User: The target is a MerR family DNA-binding transcriptional regulator from Actinomycetota.

Target sequence: MESSSAYTALLTPAEVARLFRVDPKTVTRWAQSGKLSPLRTLGGHRRYRREEVERLLTESTGEDAN

Starting nanobody, numbered sequentially along the chain: DVQLVESGGGLVQPGGSLRLSCAASGFTFSTSTMGWFRQAPGKEREFIGAIVWDIGYKFYAVSEWGRFTISRDNSKNTLYLQMNSLRPEDTAVYYCAALRVDESRGDEPSWYWGQGTLVTVSS

A model of the two together, with the target as the first chain:
Amino acid sequence: MESSSAYTALLTPAEVARLFRVDPKTVTRWAQSGKLSPLRTLGGHRRYRREEVERLLTESTGEDAN
Amino acid sequence: DVQLVESGGGLVQPGGSLRLSCAASGFTFSTSTMGWFRQAPGKEREFIGAIVWDIGYKFYAVSEWGRFTISRDNSKNTLYLQMNSLRPEDTAVYYCAALRVDESRGDEPSWYWGQGTLVTVSS
Repeated sequence: MESSSAYTALLTPAEVARLFRVDPKTVTRWAQSGKLSPLRTLGGHRRYRREEVERLLTESTGEDAN
Repeated sequence: DVQLVESGGGLVQPGGSLRLSCAASGFTFSTSTMGWFRQAPGKEREFIGAIVWDIGYKFYAVSEWGRFTISRDNSKNTLYLQMNSLRPEDTAVYYCAALRVDESRGDEPSWYWGQGTLVTVSS
């Protein structure tokens, strides 16, 4: 979905889970292990910085396809 | 076997446009996230953006805004990268990639990579 709201500085835990196709518990484990550093809103809800999510994507290793 | 085959690279003048394609097979797209990376000579591989296939959600790198657009064609199992207003610094090998999170290895995300297609932006 390419919309004006798709590029934000902060992502919710649900948005991170959707991006990586993982259970939200996995995102929680990443935060607890230090792979992501959560921010909190005034209401206590977690958010993640886009640049940190991008770093997690970029630091991943992989296999050649084929 | 997972196969990712990029095409559409070549020589293009500054200010020009180019559309890259990635034909993908050997896995189920409906629950996949796919993306594009690039690697310029002497530099680290750089993330461009990704798309969550089934819902079309797009996530672009912070440094990449406005010039590149990711799209897909479900009927052809093909991922696209539209590149506009190209500059010499966009010269790189461009890689299609499919994201995998391996639960047996502690849920670490990893990518399957294609072979890459070279884009050269020069006068």

Advisor: All structures and binding outcomes here are computed predictions, and none is a measurement.

User: What does Y57->R + V101->A do to the binder?

Advisor: It is predicted to destabilize the complex, so the starting design remains the incumbent. Y57 in CDR2 only grazes target R18, while V101 in CDR3 rests against target V22. Alanine may leave a gap there, but the variant has no reliable structure to show which substitution matters.

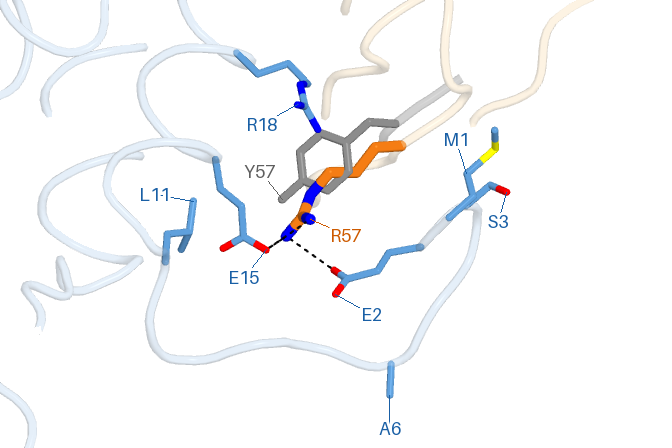
Y57->R near target E15 and R18, with the old side chain gray, the new one orange and target residues blue. Throughout, dashed lines are the polar contacts of just the one model drawn; only those that persist from model to model count as bonds in the text.

User: What about I55->T + Y57->S + K58->T, all in CDR2?

Advisor: Predicted binding is about the same, and the incumbent stays. Position 55 trades packing against target R18 for a hydrogen bond, and binder W53 and D54 also engage that arginine. Positions 57 and 58 remain peripheral. Lost CDR3 contacts with target V22 and S60 may offset the gains.

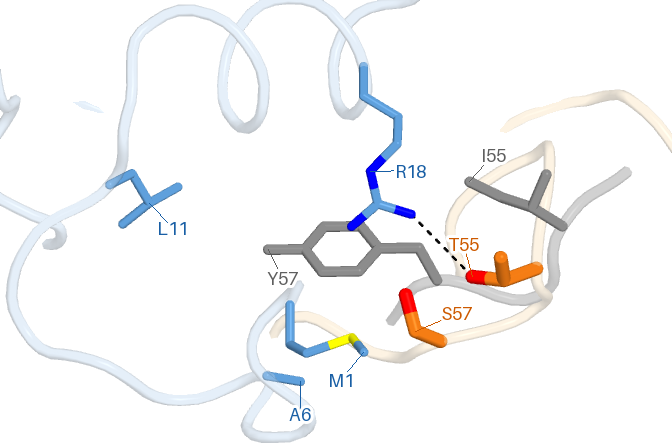
Y57->S + I55->T near target L11 and R18.

User: And D54->S + F59->L?

Advisor: The modelled interaction gets weaker. In the incumbent's CDR2, D54 forms a salt bridge with target R21, and F59 nestles among target L11, L19, R50, V53, E54 and L57. Serine lacks the charge and leucine may fill that largely nonpolar patch less well, though the variant's placement is uncertain.

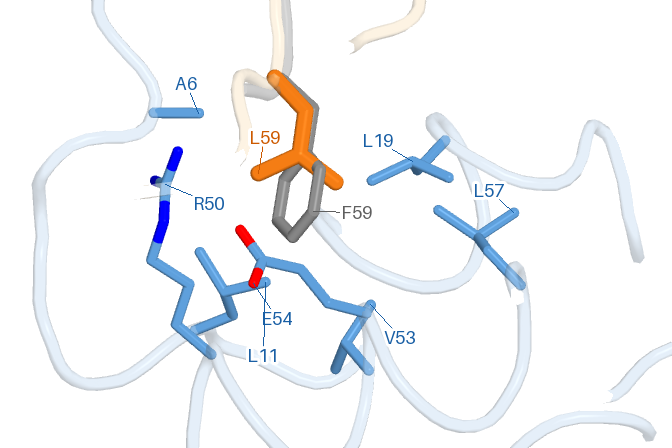
F59->L among target L11, L19, V53 and L57.

User: How does G56->S + L99->Y fare?

Advisor: It is expected to reduce affinity. G56 in CDR2 has no lasting contact, whereas L99 in CDR3 lies against target F20. A bulkier, more polar tyrosine may fit poorly there, but no dependable structure confirms this.

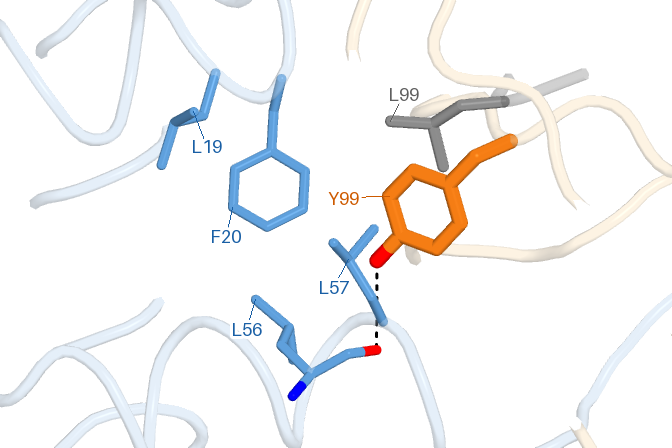
L99->Y beside target L19, F20, L56 and L57.

User: What happens with T33->S + F59->R + W111->L?

Advisor: The predicted effect is negative, with no clear binding arrangement. In the incumbent, T33 in CDR1 hydrogen-bonds to the backbone of target L19. W111 in CDR3 touches target L57, bonds to its backbone, and pairs backbones with target T61 and E63. Losing that indole could hurt, as could putting a charge in F59's nonpolar seat.

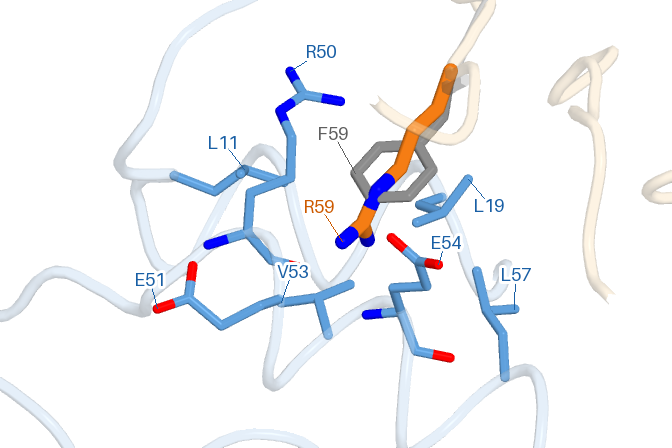
F59->R, overlaid on the earlier design's pose, near target L19, R50 and L57.

User: What about S32->M + S110->L?

Advisor: Predicted binding is stronger, and this variant becomes the incumbent. Position 32 in CDR1 skims target R21 before and after. In CDR3, leucine settles against target T61 and G62, a loop that serine only brushed. Framework F47 also gains target T58, while binder W111 loses its packing against target L57. The leucine's added surface is the likelier cause, though it is not isolated.

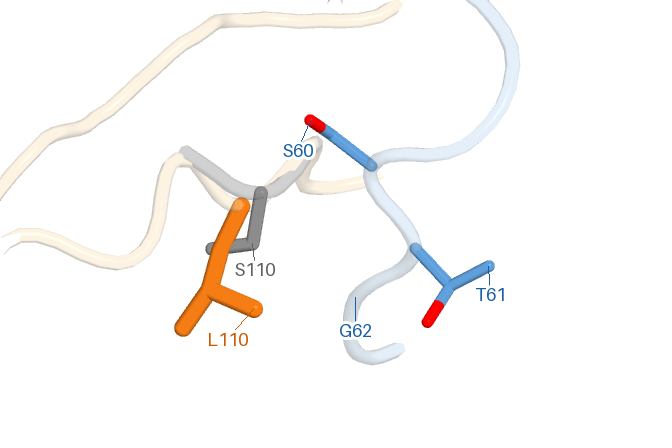
S110->L beside target S60, T61 and G62.

User: From there, what does D54->W + I55->D + K58->M do?

Advisor: The modelled interaction is essentially unchanged, so the incumbent holds. CDR2 gives up its salt bridge to target R21, but D55 forms one with target R18, and binder Y57 now leans on target R18 and L19. Position 58 loses only a faint touch on target A6. One ion pair plausibly compensates for the other.

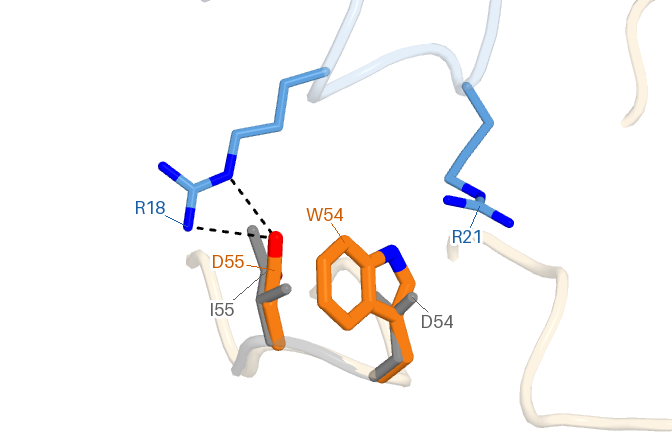
I55->D + D54->W with target R18 and R21.

User: And L99->V + V101->W in CDR3?

Advisor: This is predicted to destabilize the complex greatly. The incumbent's L99 covers target F20, and its V101 meets target V22 and W30. Shrinking one while enlarging the other may spoil a close hydrophobic fit, although the variant cannot be placed with confidence.

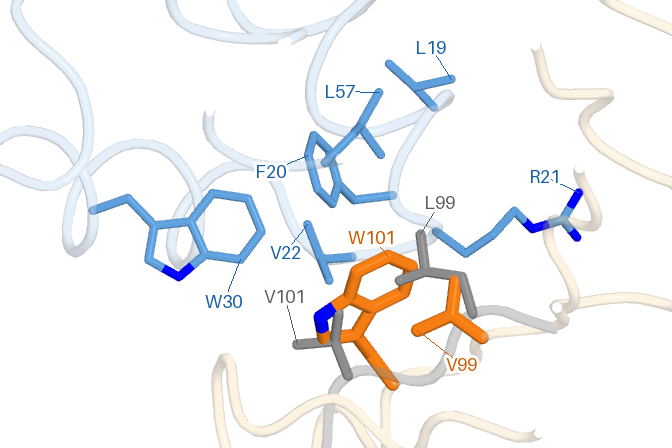
V101->W + L99->V, overlaid on the earlier design's pose, near target F20, V22 and W30.

User: How about M32->D + D107->F + P109->S?

Advisor: Predicted binding is far weaker, and the new contacts are uncertain. M32 is marginal, but in CDR3, D107 pairs with target R29 and P109 sits against target F20, W30 and L56. Removing the charge and offering polar serine to a hydrophobic patch are both plausible costs.

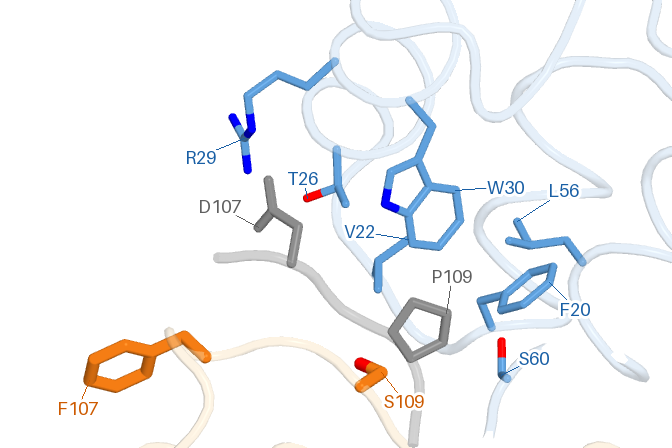
P109->S + D107->F, overlaid on the earlier design's pose, near target F20, R29, W30 and L56.

User: What does E108->R + L110->S do?

Advisor: It is expected to reduce affinity. In CDR3, E108's salt bridge with target K35 gives way to neighbouring positive charges, and serine surrenders the packing against target T61 and G62. A new salt bridge from binder R100 to target E63 apparently does not make up the difference.

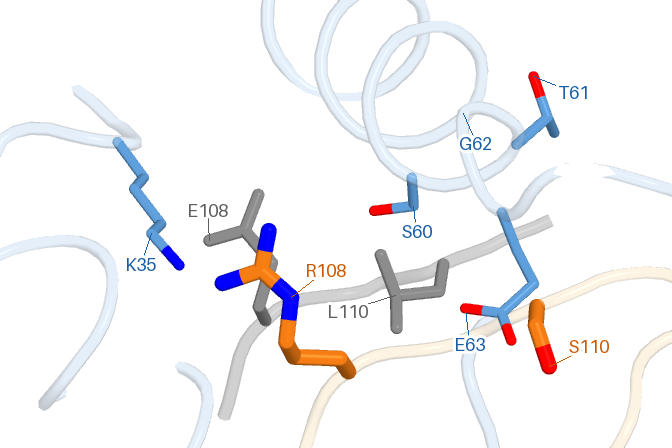
E108->R + L110->S near target K35, T61 and G62.

User: And T31->Y + L99->A + W111->H?

Advisor: The predicted effect is strongly negative. T31 in CDR1 hardly reaches target R21, but L99 lies on target F20 and W111 engages target L57, S60 and E63. Smaller side chains at both CDR3 sites probably strip away packing, though no trustworthy arrangement emerges.

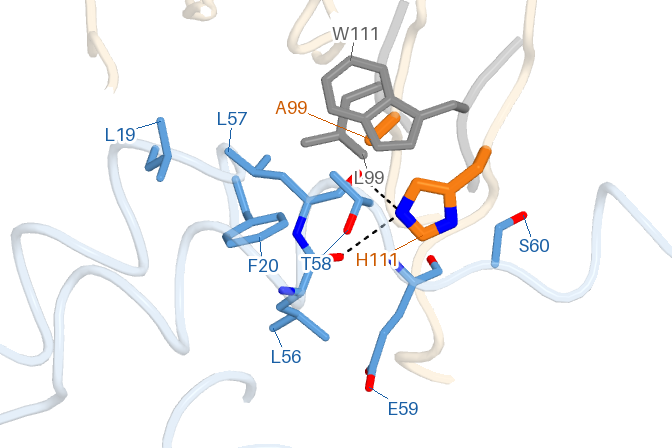
W111->H + L99->A near target F20, L57 and S60.

User: What about E108->R + P109->I?

Advisor: This pair is predicted to stabilize the complex and is carried forward. R108 loses the salt bridge to target K35 and finds no steady partner, while I109 keeps hydrophobic contact with target F20 and L56. Framework F37, Y60 and V62 gain target T58, A6 and R50, respectively, although CDR3 loses backbone hydrogen bonds to target W30 and E63. Since E108->R also appears in a weaker variant, isoleucine may be the helpful change, but neither is tested alone.

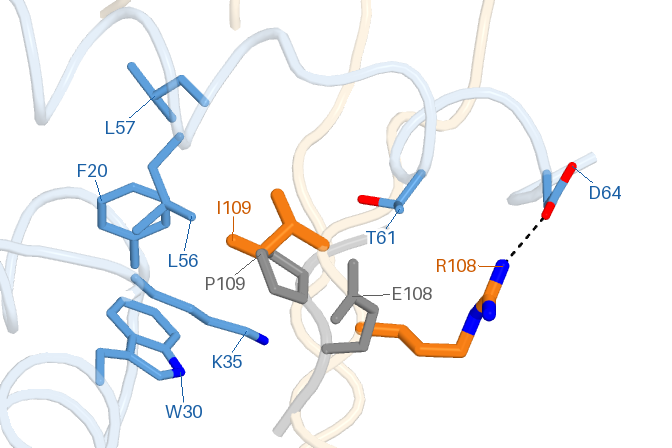
P109->I + E108->R near target F20, W30, K35 and L56.

User: How does D54->W + K58->N fare?

Advisor: The modelled interaction gets much weaker. Tryptophan lies against target R18 and L19 in place of the salt bridge to target R21, while position 58 stays marginal. The binder shifts, and despite some new contacts, framework F37 and F47 lose target T58 and E54. The earlier neutral variant with D54->W also supplied D55, so the lack of a replacement acid may matter here.

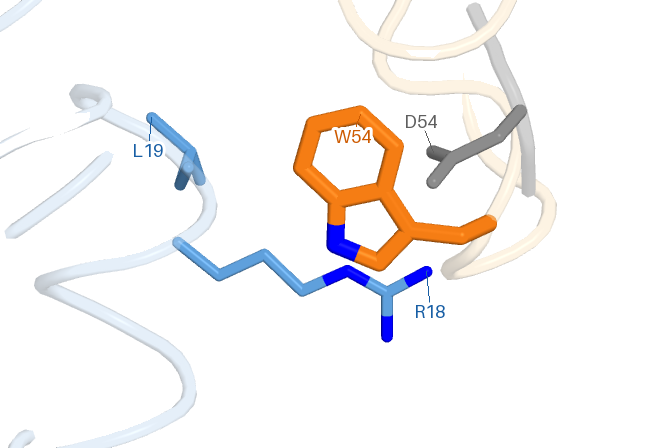
D54->W near target R18 and L19, with the old binder overlaid on the new pose.

User: What happens with F29->P + Y57->R + S104->G?

Advisor: It is expected to enhance affinity and becomes the incumbent. R57 forms a salt bridge with target E15, where tyrosine made only glancing contacts. Position 29 in CDR1 stays off the target, and G104 in CDR3 just brushes target R29. Binder S30 and Y60 gain hydrogen bonds to target R21 and E2, while binder I55 leaves target R18. The new ion pair probably helps, but Y57->R fared worse alongside V101->A, so any benefit depends on the accompanying changes.

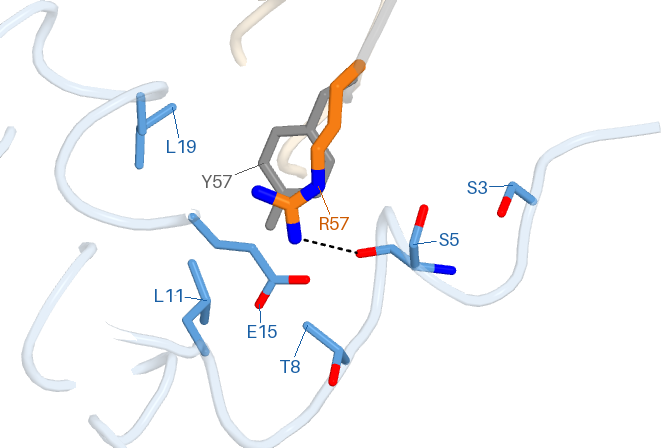
Y57->R near target L11, E15 and L19.

User: And R108->N + L110->V?

Advisor: Predicted binding is weaker, so the incumbent stays. Position 108 has little contact to lose, but L110 now rests on target E63 and A65, and the shorter valine scarcely reaches that loop. Binder K58 and Y60 also lose interactions with target E2. As with serine at 110, reduced packing is a reasonable explanation.

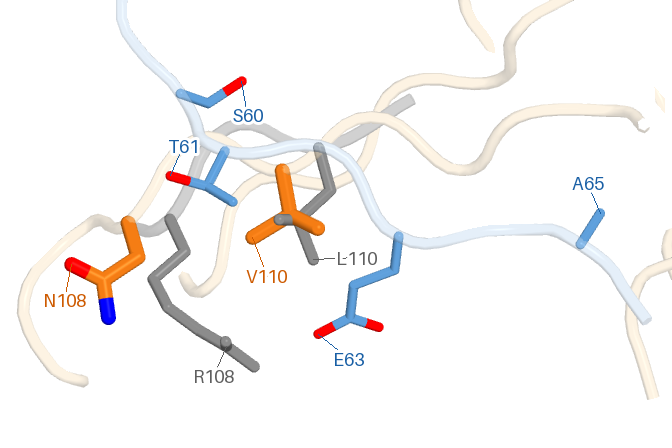
L110->V + R108->N near target S60, E63 and A65.

User: What about D54->L + L99->N + Y112->S?

Advisor: It is expected to reduce affinity sharply. The incumbent's D54 pairs with target R21, its L99 contacts target F20 and L57, and its Y112 in CDR3 lies along target A65 and N66. Charge, hydrophobic surface and an aromatic ring all go together, and without a reliable structure their shares are unclear.

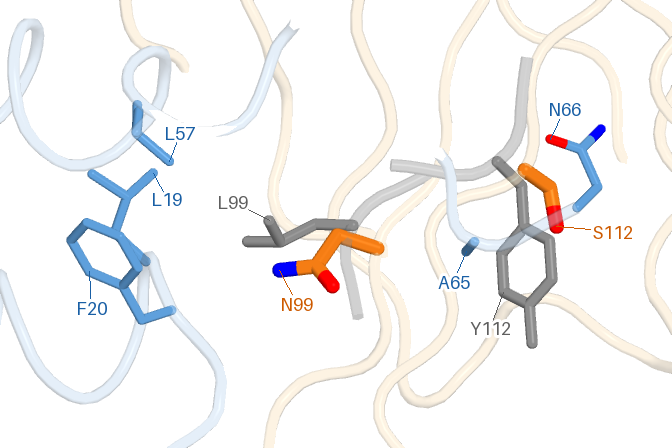
L99->N + Y112->S, overlaid on the earlier design's pose, near target F20, L57, A65 and N66.

User: Which design is best overall?

Advisor: The incumbent carrying F29->P + S32->M + Y57->R + S104->G + E108->R + P109->I + S110->L. Its predicted binding is far stronger than the starting design's, and its interface is modelled with confidence.

Final sequence: DVQLVESGGGLVQPGGSLRLSCAASGFTPSTMTMGWFRQAPGKEREFIGAIVWDIGRKFYAVSEWGRFTISRDNSKNTLYLQMNSLRPEDTAVYYCAALRVDEGRGDRILWYWGQGTLVTVSS

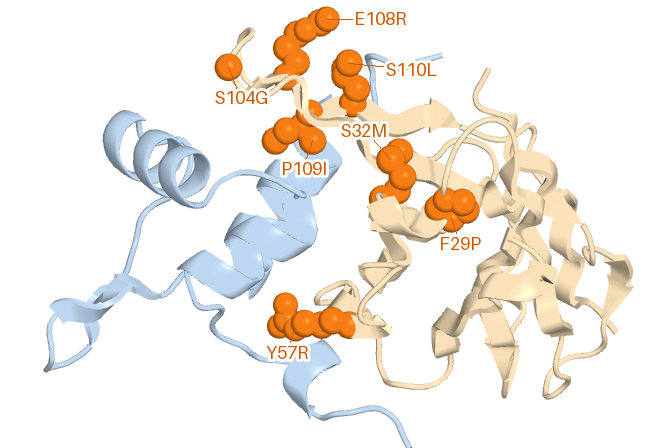
The final complex, with the target pale blue, the binder pale orange and side chains that differ from the start as orange spheres.

User: What does this target want from a binder?

Advisor: The predictions favor a hydrophobic centre edged with complementary charges, though each position's role is inferred from combined substitutions. The centre uses aromatic F59 against target L11, L19, V53 and L57, and aliphatic L99, V101 and I109 around target F20. Leucine at 110 and aromatic W111 and Y112 follow the target's C-terminal stretch, while framework F37, F47, Y60 and V62 broaden the interface.

At the edge, the predictions favor an acid at 54 for target R21, or possibly at 55 for target R18, along with D107 for target R29 and R57 for target E15. They argue against resizing L99 or making it polar, replacing the rings at 59 and 111, shortening L110, putting serine at 109, or removing those acids without a substitute.